The target is a DUF192 domain-containing protein from Syntrophothermus.

Target sequence: MLVINLTRNQVLAERAVYAGTFWSRFRGWMGKKTAEFGEALLLDPCRSVHTFWMRFPIDVVFVSADGLVVHVIEKMEPFRFSPVVRRAKLVIELPPGVVSRTGTRAGDRLMLQNSGGIFL

Starting nanobody, numbered sequentially along the chain: QVQLQESGGGLVQAGGSLRLSCAASGRTSSIVAMGWYRQAPGKERELVATILSGGNTYYADSVRGRFTIARDNAKNTVYLQMNSLNPEDTAVYYCNAVVLREGGPGSVNYWGQGTQVTVSS

Predicted complex (target, then binder):
């Protein structure tokens, strides 16, 4: 799954994984040793995240139902709770540094794409 | 590594139509999105429409229902059909291609030279 910031013309992830079940959303990246650039976890629906039992910090992007970034947390440390972001419908968990490197901030327009064609 | 060639701009009366074209050449297999941006005098560049590699499209609210983005993968070309034009659509229109950045987050962006669209009343 592709996650692109249309406002900044920057790819956040090309290998995003969708987590739509209660258990997959709760588990998240618990126990994972590292995350590589290009990876992401999409939690849907979701308005708050935790990092309990995480082995590394993450960047967290909160997105409204219409694809607008409403809040970001850079380098959220393990063993923390985020605030509840009332305007969020979904949350994107990213490797640390993706938000800063792409310039992603509140007000930006994101777009998601499941697997699809290639420009060939 | 990617070259973009725009065409189709010009002068048109309000209510008229234009079709912009953007042909991509070079290393096009890594393009994940192509789109159109515009900049009117004294304004910031704004997104008009984008098409992703999987076919998903996005339109700015100001053009939704009037403009259509489409692609021809056989020609590596993206089109912007602009209908019901009004003077507020007057701008330089830029084609953009978003290419994956190897080994890191973000993207490499390629831009066309721009094509002027002028809508007279």

All structures here were predicted, and every verdict on binding was computed from their interfaces rather than measured.

The first variant combined G54D in CDR2 with V98L in CDR3, and came out ahead in the prediction. G54 had hydrogen-bonded through its backbone to target Q113, whereas aspartate rested against that residue, and the backbone bond to Q113 passed from binder G55 to S53. V98 had touched target I4 and N9, while the longer leucine lay along N9, Q10 and V11. Either change could have supplied the gain, and both went into the template.

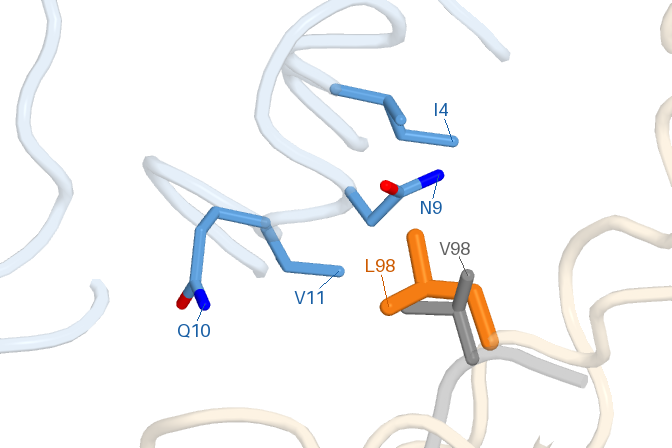
V98L beside target I4, N9, Q10 and V11, with the old side chain in gray, the new one in orange and the target's residues in blue. Each close-up shows one of several predicted models, with close polar atoms joined by dashes; the text goes by what most predictions agree on, which may be fewer bonds.

I31L, in CDR1, was computed to be neutral. Like isoleucine, leucine leaned on target F119, and it added a hydrogen bond between their backbones, while binder N76 lost contact with target L120. The two similar hydrophobic side chains seemed interchangeable, and the template kept I31.

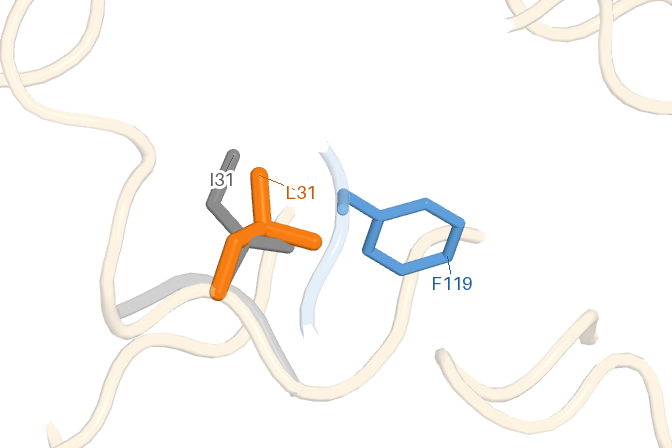
I31L beside target F119.

N56S, in CDR2, was predicted to be harmless but was not adopted. Asparagine only grazed target M111 in the template, as did serine, so there was probably little to lose by shortening it.

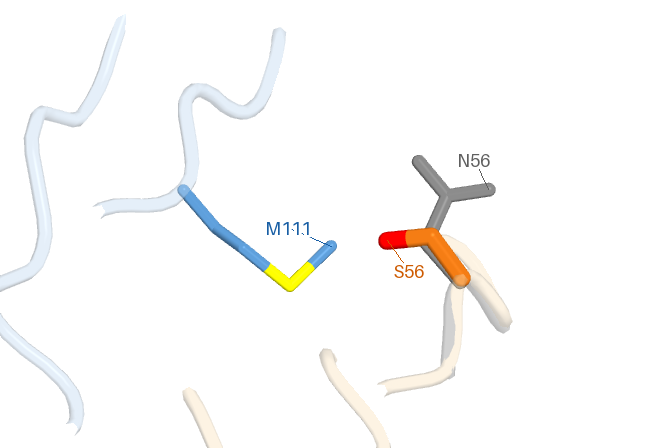
N56S beside target M111.

Pairing N56S with L100H in CDR3 gave a poorer predicted binder. S56 still just brushed target M111, and since that change had been harmless alone, the histidine was the likely cause. L100 had nestled against target L2 and V11, but H100 retained only L2, which binder V32 no longer reached. A polar ring was probably a poor substitute for leucine on this hydrophobic patch.

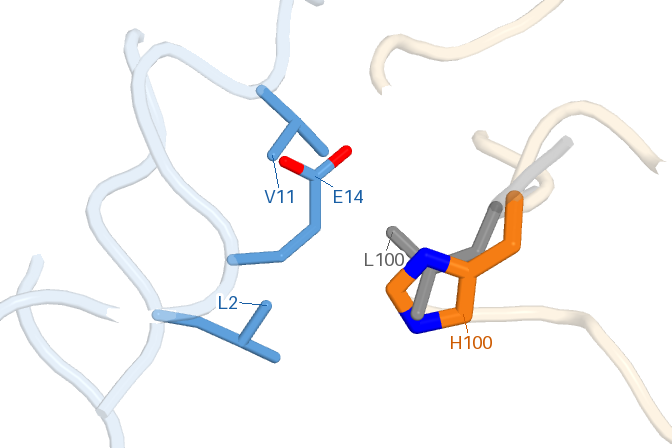
L100H beside target L2, V11 and E14.

I51V in CDR2 with G104E in CDR3 came out level in the prediction, leaving the template as it was. The shorter valine gave up isoleucine's contact with target F119, which suggested that this contact was dispensable. Neither glycine nor glutamate at 104 engaged the target consistently.

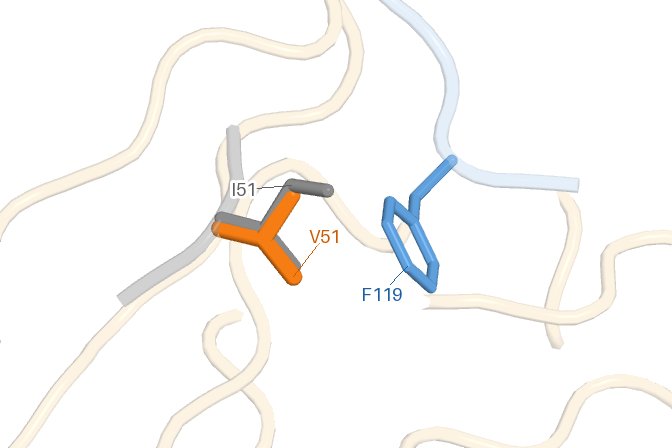
I51V beside target F119.

The calculation was indifferent to I31M, which was not kept. Methionine took over isoleucine's contact with target F119, and binder N76 again left target L120. Position 31 apparently accepted branched and unbranched hydrophobic side chains alike.

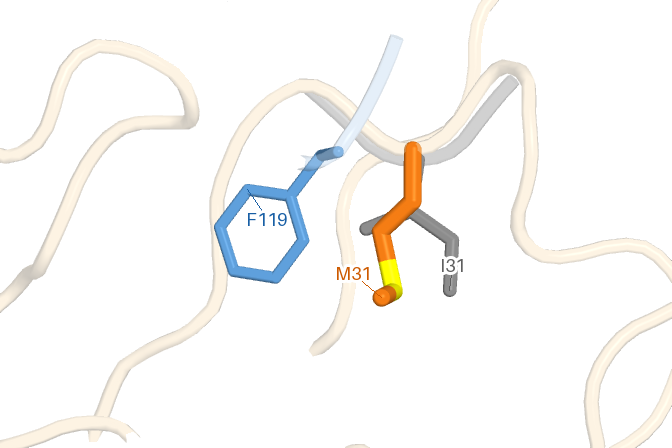
I31M beside target F119.

L52F, in CDR2, was computed to be unfavorable. Leucine had sat against target I4, M111 and Q113, and phenylalanine extended that reach to L6. However, binder T50 lost its own contact with L6, and S53 lost both its backbone hydrogen bond to Q113 and its contact with target I118. The ring may have crowded its neighbors, a cost that new hydrogen bonds from binder N96 and N109 to target N9 did not offset.

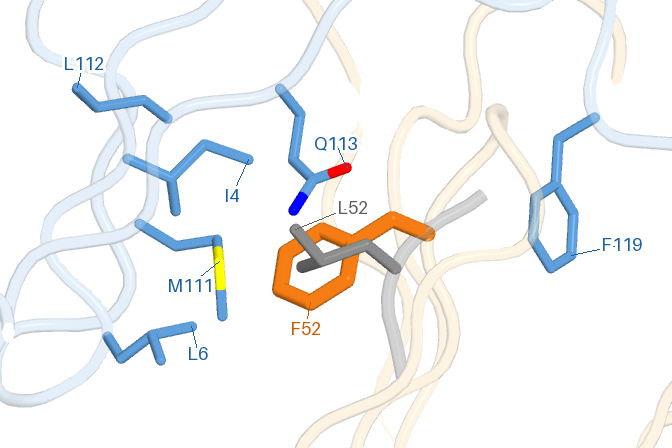
L52F among target I4, L6, M111, L112, Q113 and F119.

S29W, in CDR1, made no real difference to the prediction and was set aside. Serine had skimmed target I118 and L120, and tryptophan, for all its size, only skimmed I118. The position seemed too peripheral to bury a large ring.

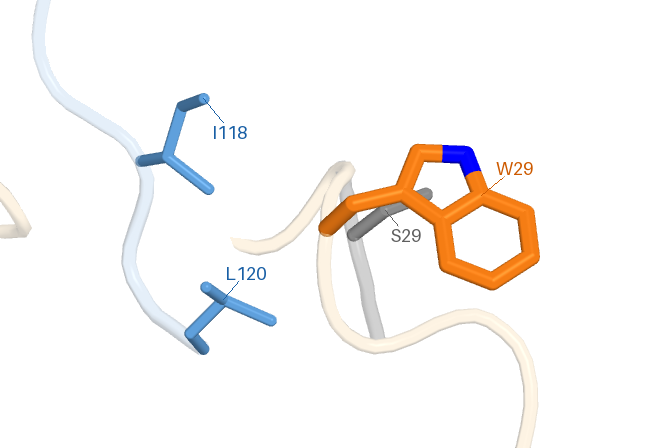
S29W beside target I118 and L120.

S29Y together with L52P was disfavored by the calculation. Tyrosine made only glancing contact with target G117 and L120. Proline kept leucine's contact with target M111 but lost I4 and Q113, and binder S53 came away from target F119. Short and rigid, proline was the more plausible culprit, although neither change was tested alone.

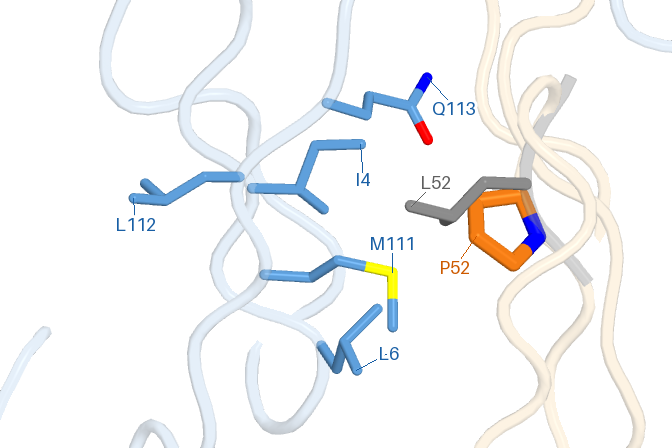
L52P among target I4, L6, M111, L112 and Q113.

Combining N56S with G103R in CDR3 left predicted binding about the same, and neither was retained. Position 56 remained at the fringe of target M111, and arginine at 103, like glycine, found no lasting partner on the target. Its added charge apparently had nothing to act on.

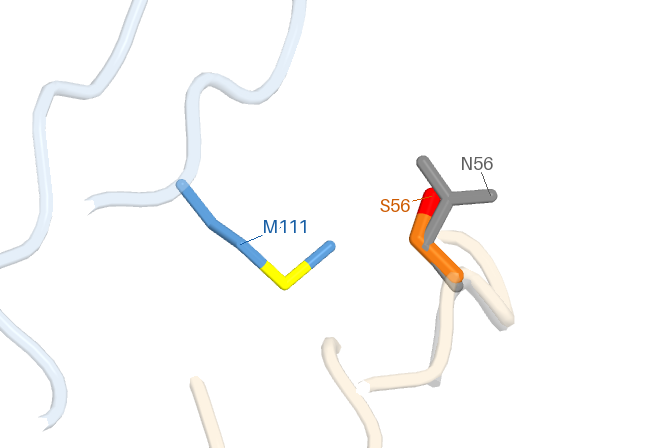
N56S beside target M111.

M34V, in CDR1, was predicted to be helpful. Methionine had pressed against target F119, whereas valine made no consistent contact with the target, so the contacts did not explain the gain. A compact, beta-branched residue might have suited the nanobody's own fold or left more room for F119. V34 joined D54 and L98 in the template.

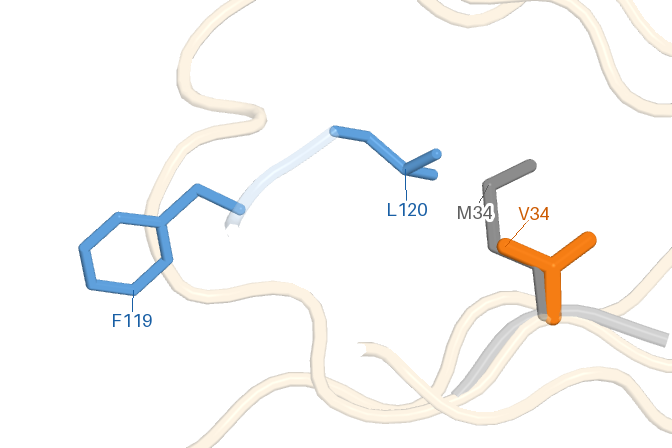
M34V beside target F119 and L120.

Against this new template, S29R was computed to be neutral and was not carried forward. Serine had lightly touched target F119, and arginine brushed I118, F119 and L120 without settling on any of them. These hydrophobic side chains offered its charge no obvious partner.

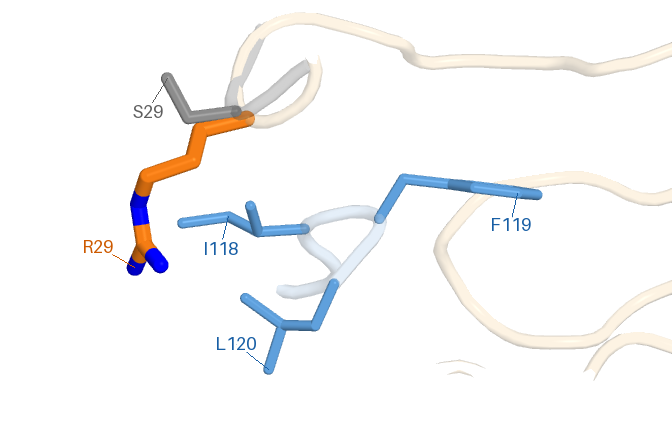
S29R beside target I118, F119 and L120.

N109L, in CDR3, came out behind in the prediction. Asparagine had both rested on target N9 and hydrogen-bonded to its backbone, and leucine could do only the former. Binder Y37 and W111 also stopped packing against N9, and L98 against Q10. The amide's hydrogen bond may have helped seat this whole cluster.

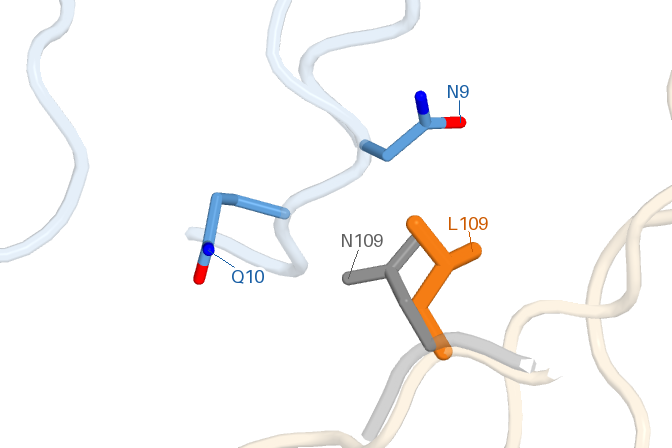
N109L beside target N9 and Q10.

Y58H in CDR2 with L98N in CDR3 made a much poorer predicted binder. Y58 had lain against target L6 and R109 and hydrogen-bonded to R109, while L98 had covered target N9, Q10 and V11. The variant could not be placed on the target with confidence, so its new contacts were unknown. Smaller, more polar side chains may have weakened both sites, but the blame could not be divided.

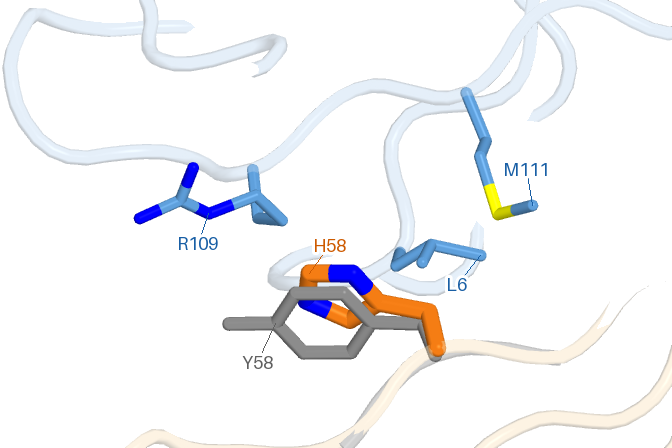
Y58H beside target L6, R109 and M111, with the variant laid onto the earlier design's pose.

L52F with S53N, both in CDR2, was strongly disfavored by the calculation. In this template L52 touched target M111 and Q113, and phenylalanine added I4 and L6, again at the expense of binder T50's contact with L6. N53 kept a hydrogen bond to Q113 but lacked serine's backbone bond to it, and leaned on target F119 instead of G117. Farther away, binder L98 lost target N9 and Q10.

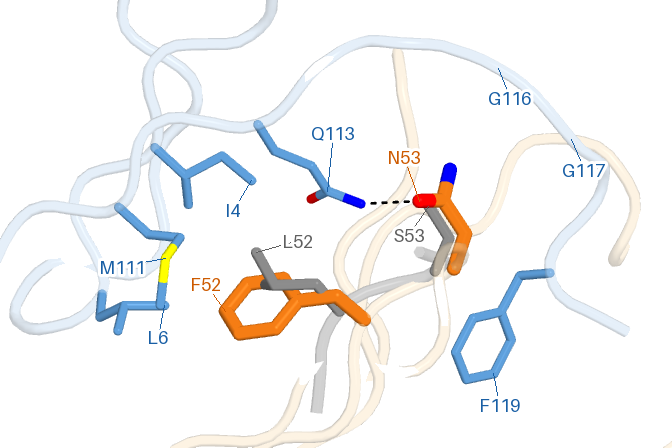
L52F and S53N among target I4, L6, M111, Q113, G116, G117 and F119.

L52F alone on the same template was predicted to be very harmful, so the ring did not need S53N to cause a large drop. It again spread over target I4, L6, M111 and Q113, while binder T50 lost L6 and S53 lost its backbone bond to Q113. Those losses accompanied phenylalanine every time, suggesting that it gained its extra contacts by disturbing the fit of CDR2.

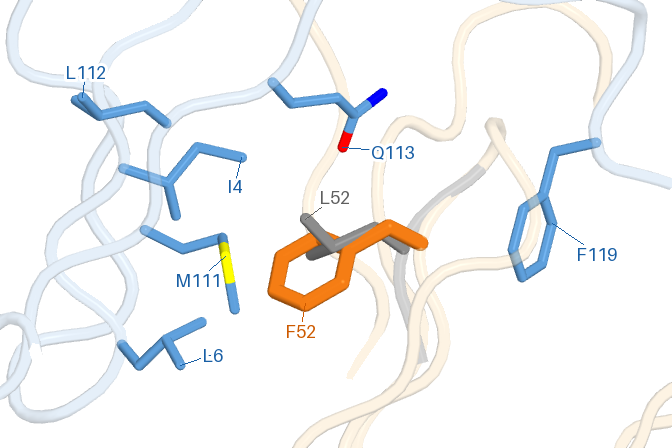
L52F among target I4, L6, M111, L112, Q113 and F119.

P105A, in CDR3, was computed to be unfavorable. Proline had rested on target F37, whereas alanine merely grazed target E14 and R101, and a backbone hydrogen bond to E14 shifted from binder G106 to G104. Proline probably both shaped the loop and offered a nonpolar face to the aromatic ring.

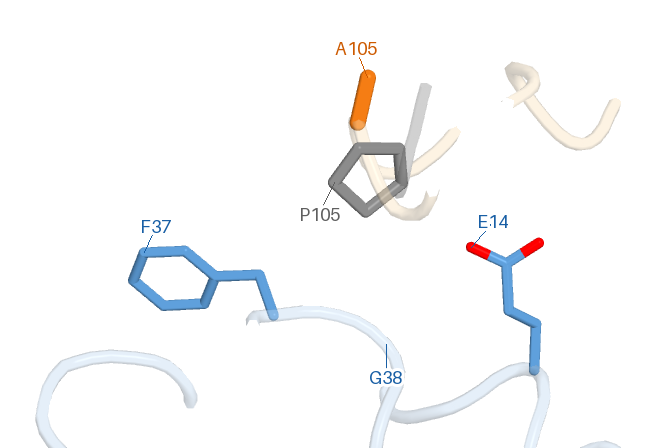
P105A beside target E14, F37 and G38.

The best design overall carried M34V, G54D and V98L. It came out far ahead of the starting nanobody in the prediction, with a modelled interface of moderate confidence.

Final sequence: QVQLQESGGGLVQAGGSLRLSCAASGRTSSIVAVGWYRQAPGKERELVATILSDGNTYYADSVRGRFTIARDNAKNTVYLQMNSLNPEDTAVYYCNALVLREGGPGSVNYWGQGTQVTVSS

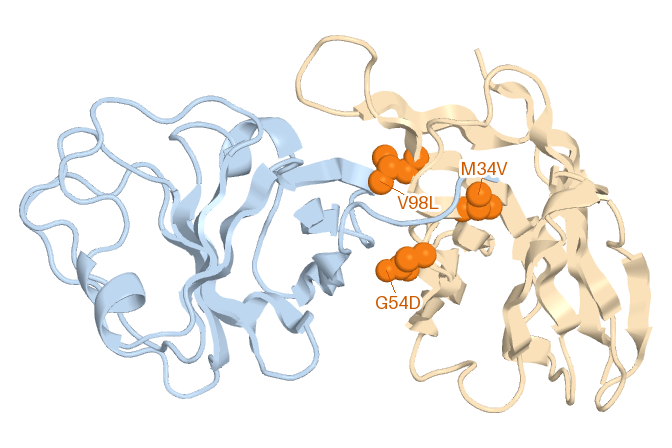
The final complex, with the target in pale blue, the binder in pale orange and the side chains that differ from the start as orange spheres.

The predictions favored a binder that held the target's strands with both CDR2 and CDR3. In CDR2, that meant a medium-sized aliphatic L52 against target M111 and Q113, a small polar S53 hydrogen-bonding to Q113 with D54 alongside, and an aromatic Y58 on target L6 and R109. In CDR3, it meant leucines at 98 and 100 covering target N9 to V11 and L2, P105 against target F37, and an amide at 109 bonding to the backbone of target N9. The preferences at 53, 54, 58 and 98 were less certain, since none of these was changed alone. Binder Y37, L47 and T50 also met target L6, with Y37 bonding to N9, but were never varied.

In CDR1 the calculation preferred valine to methionine at 34, while the changes tried at 29, 31, 51, 56, 103 and 104 brought no predicted gain. It argued against phenylalanine and probably proline at 52, histidine at 100, alanine at 105, leucine at 109 and the pairing of H58 with N98. Overall, it favored snug hydrophobic side chains that left the neighboring hydrogen bonds to target N9 and Q113 intact.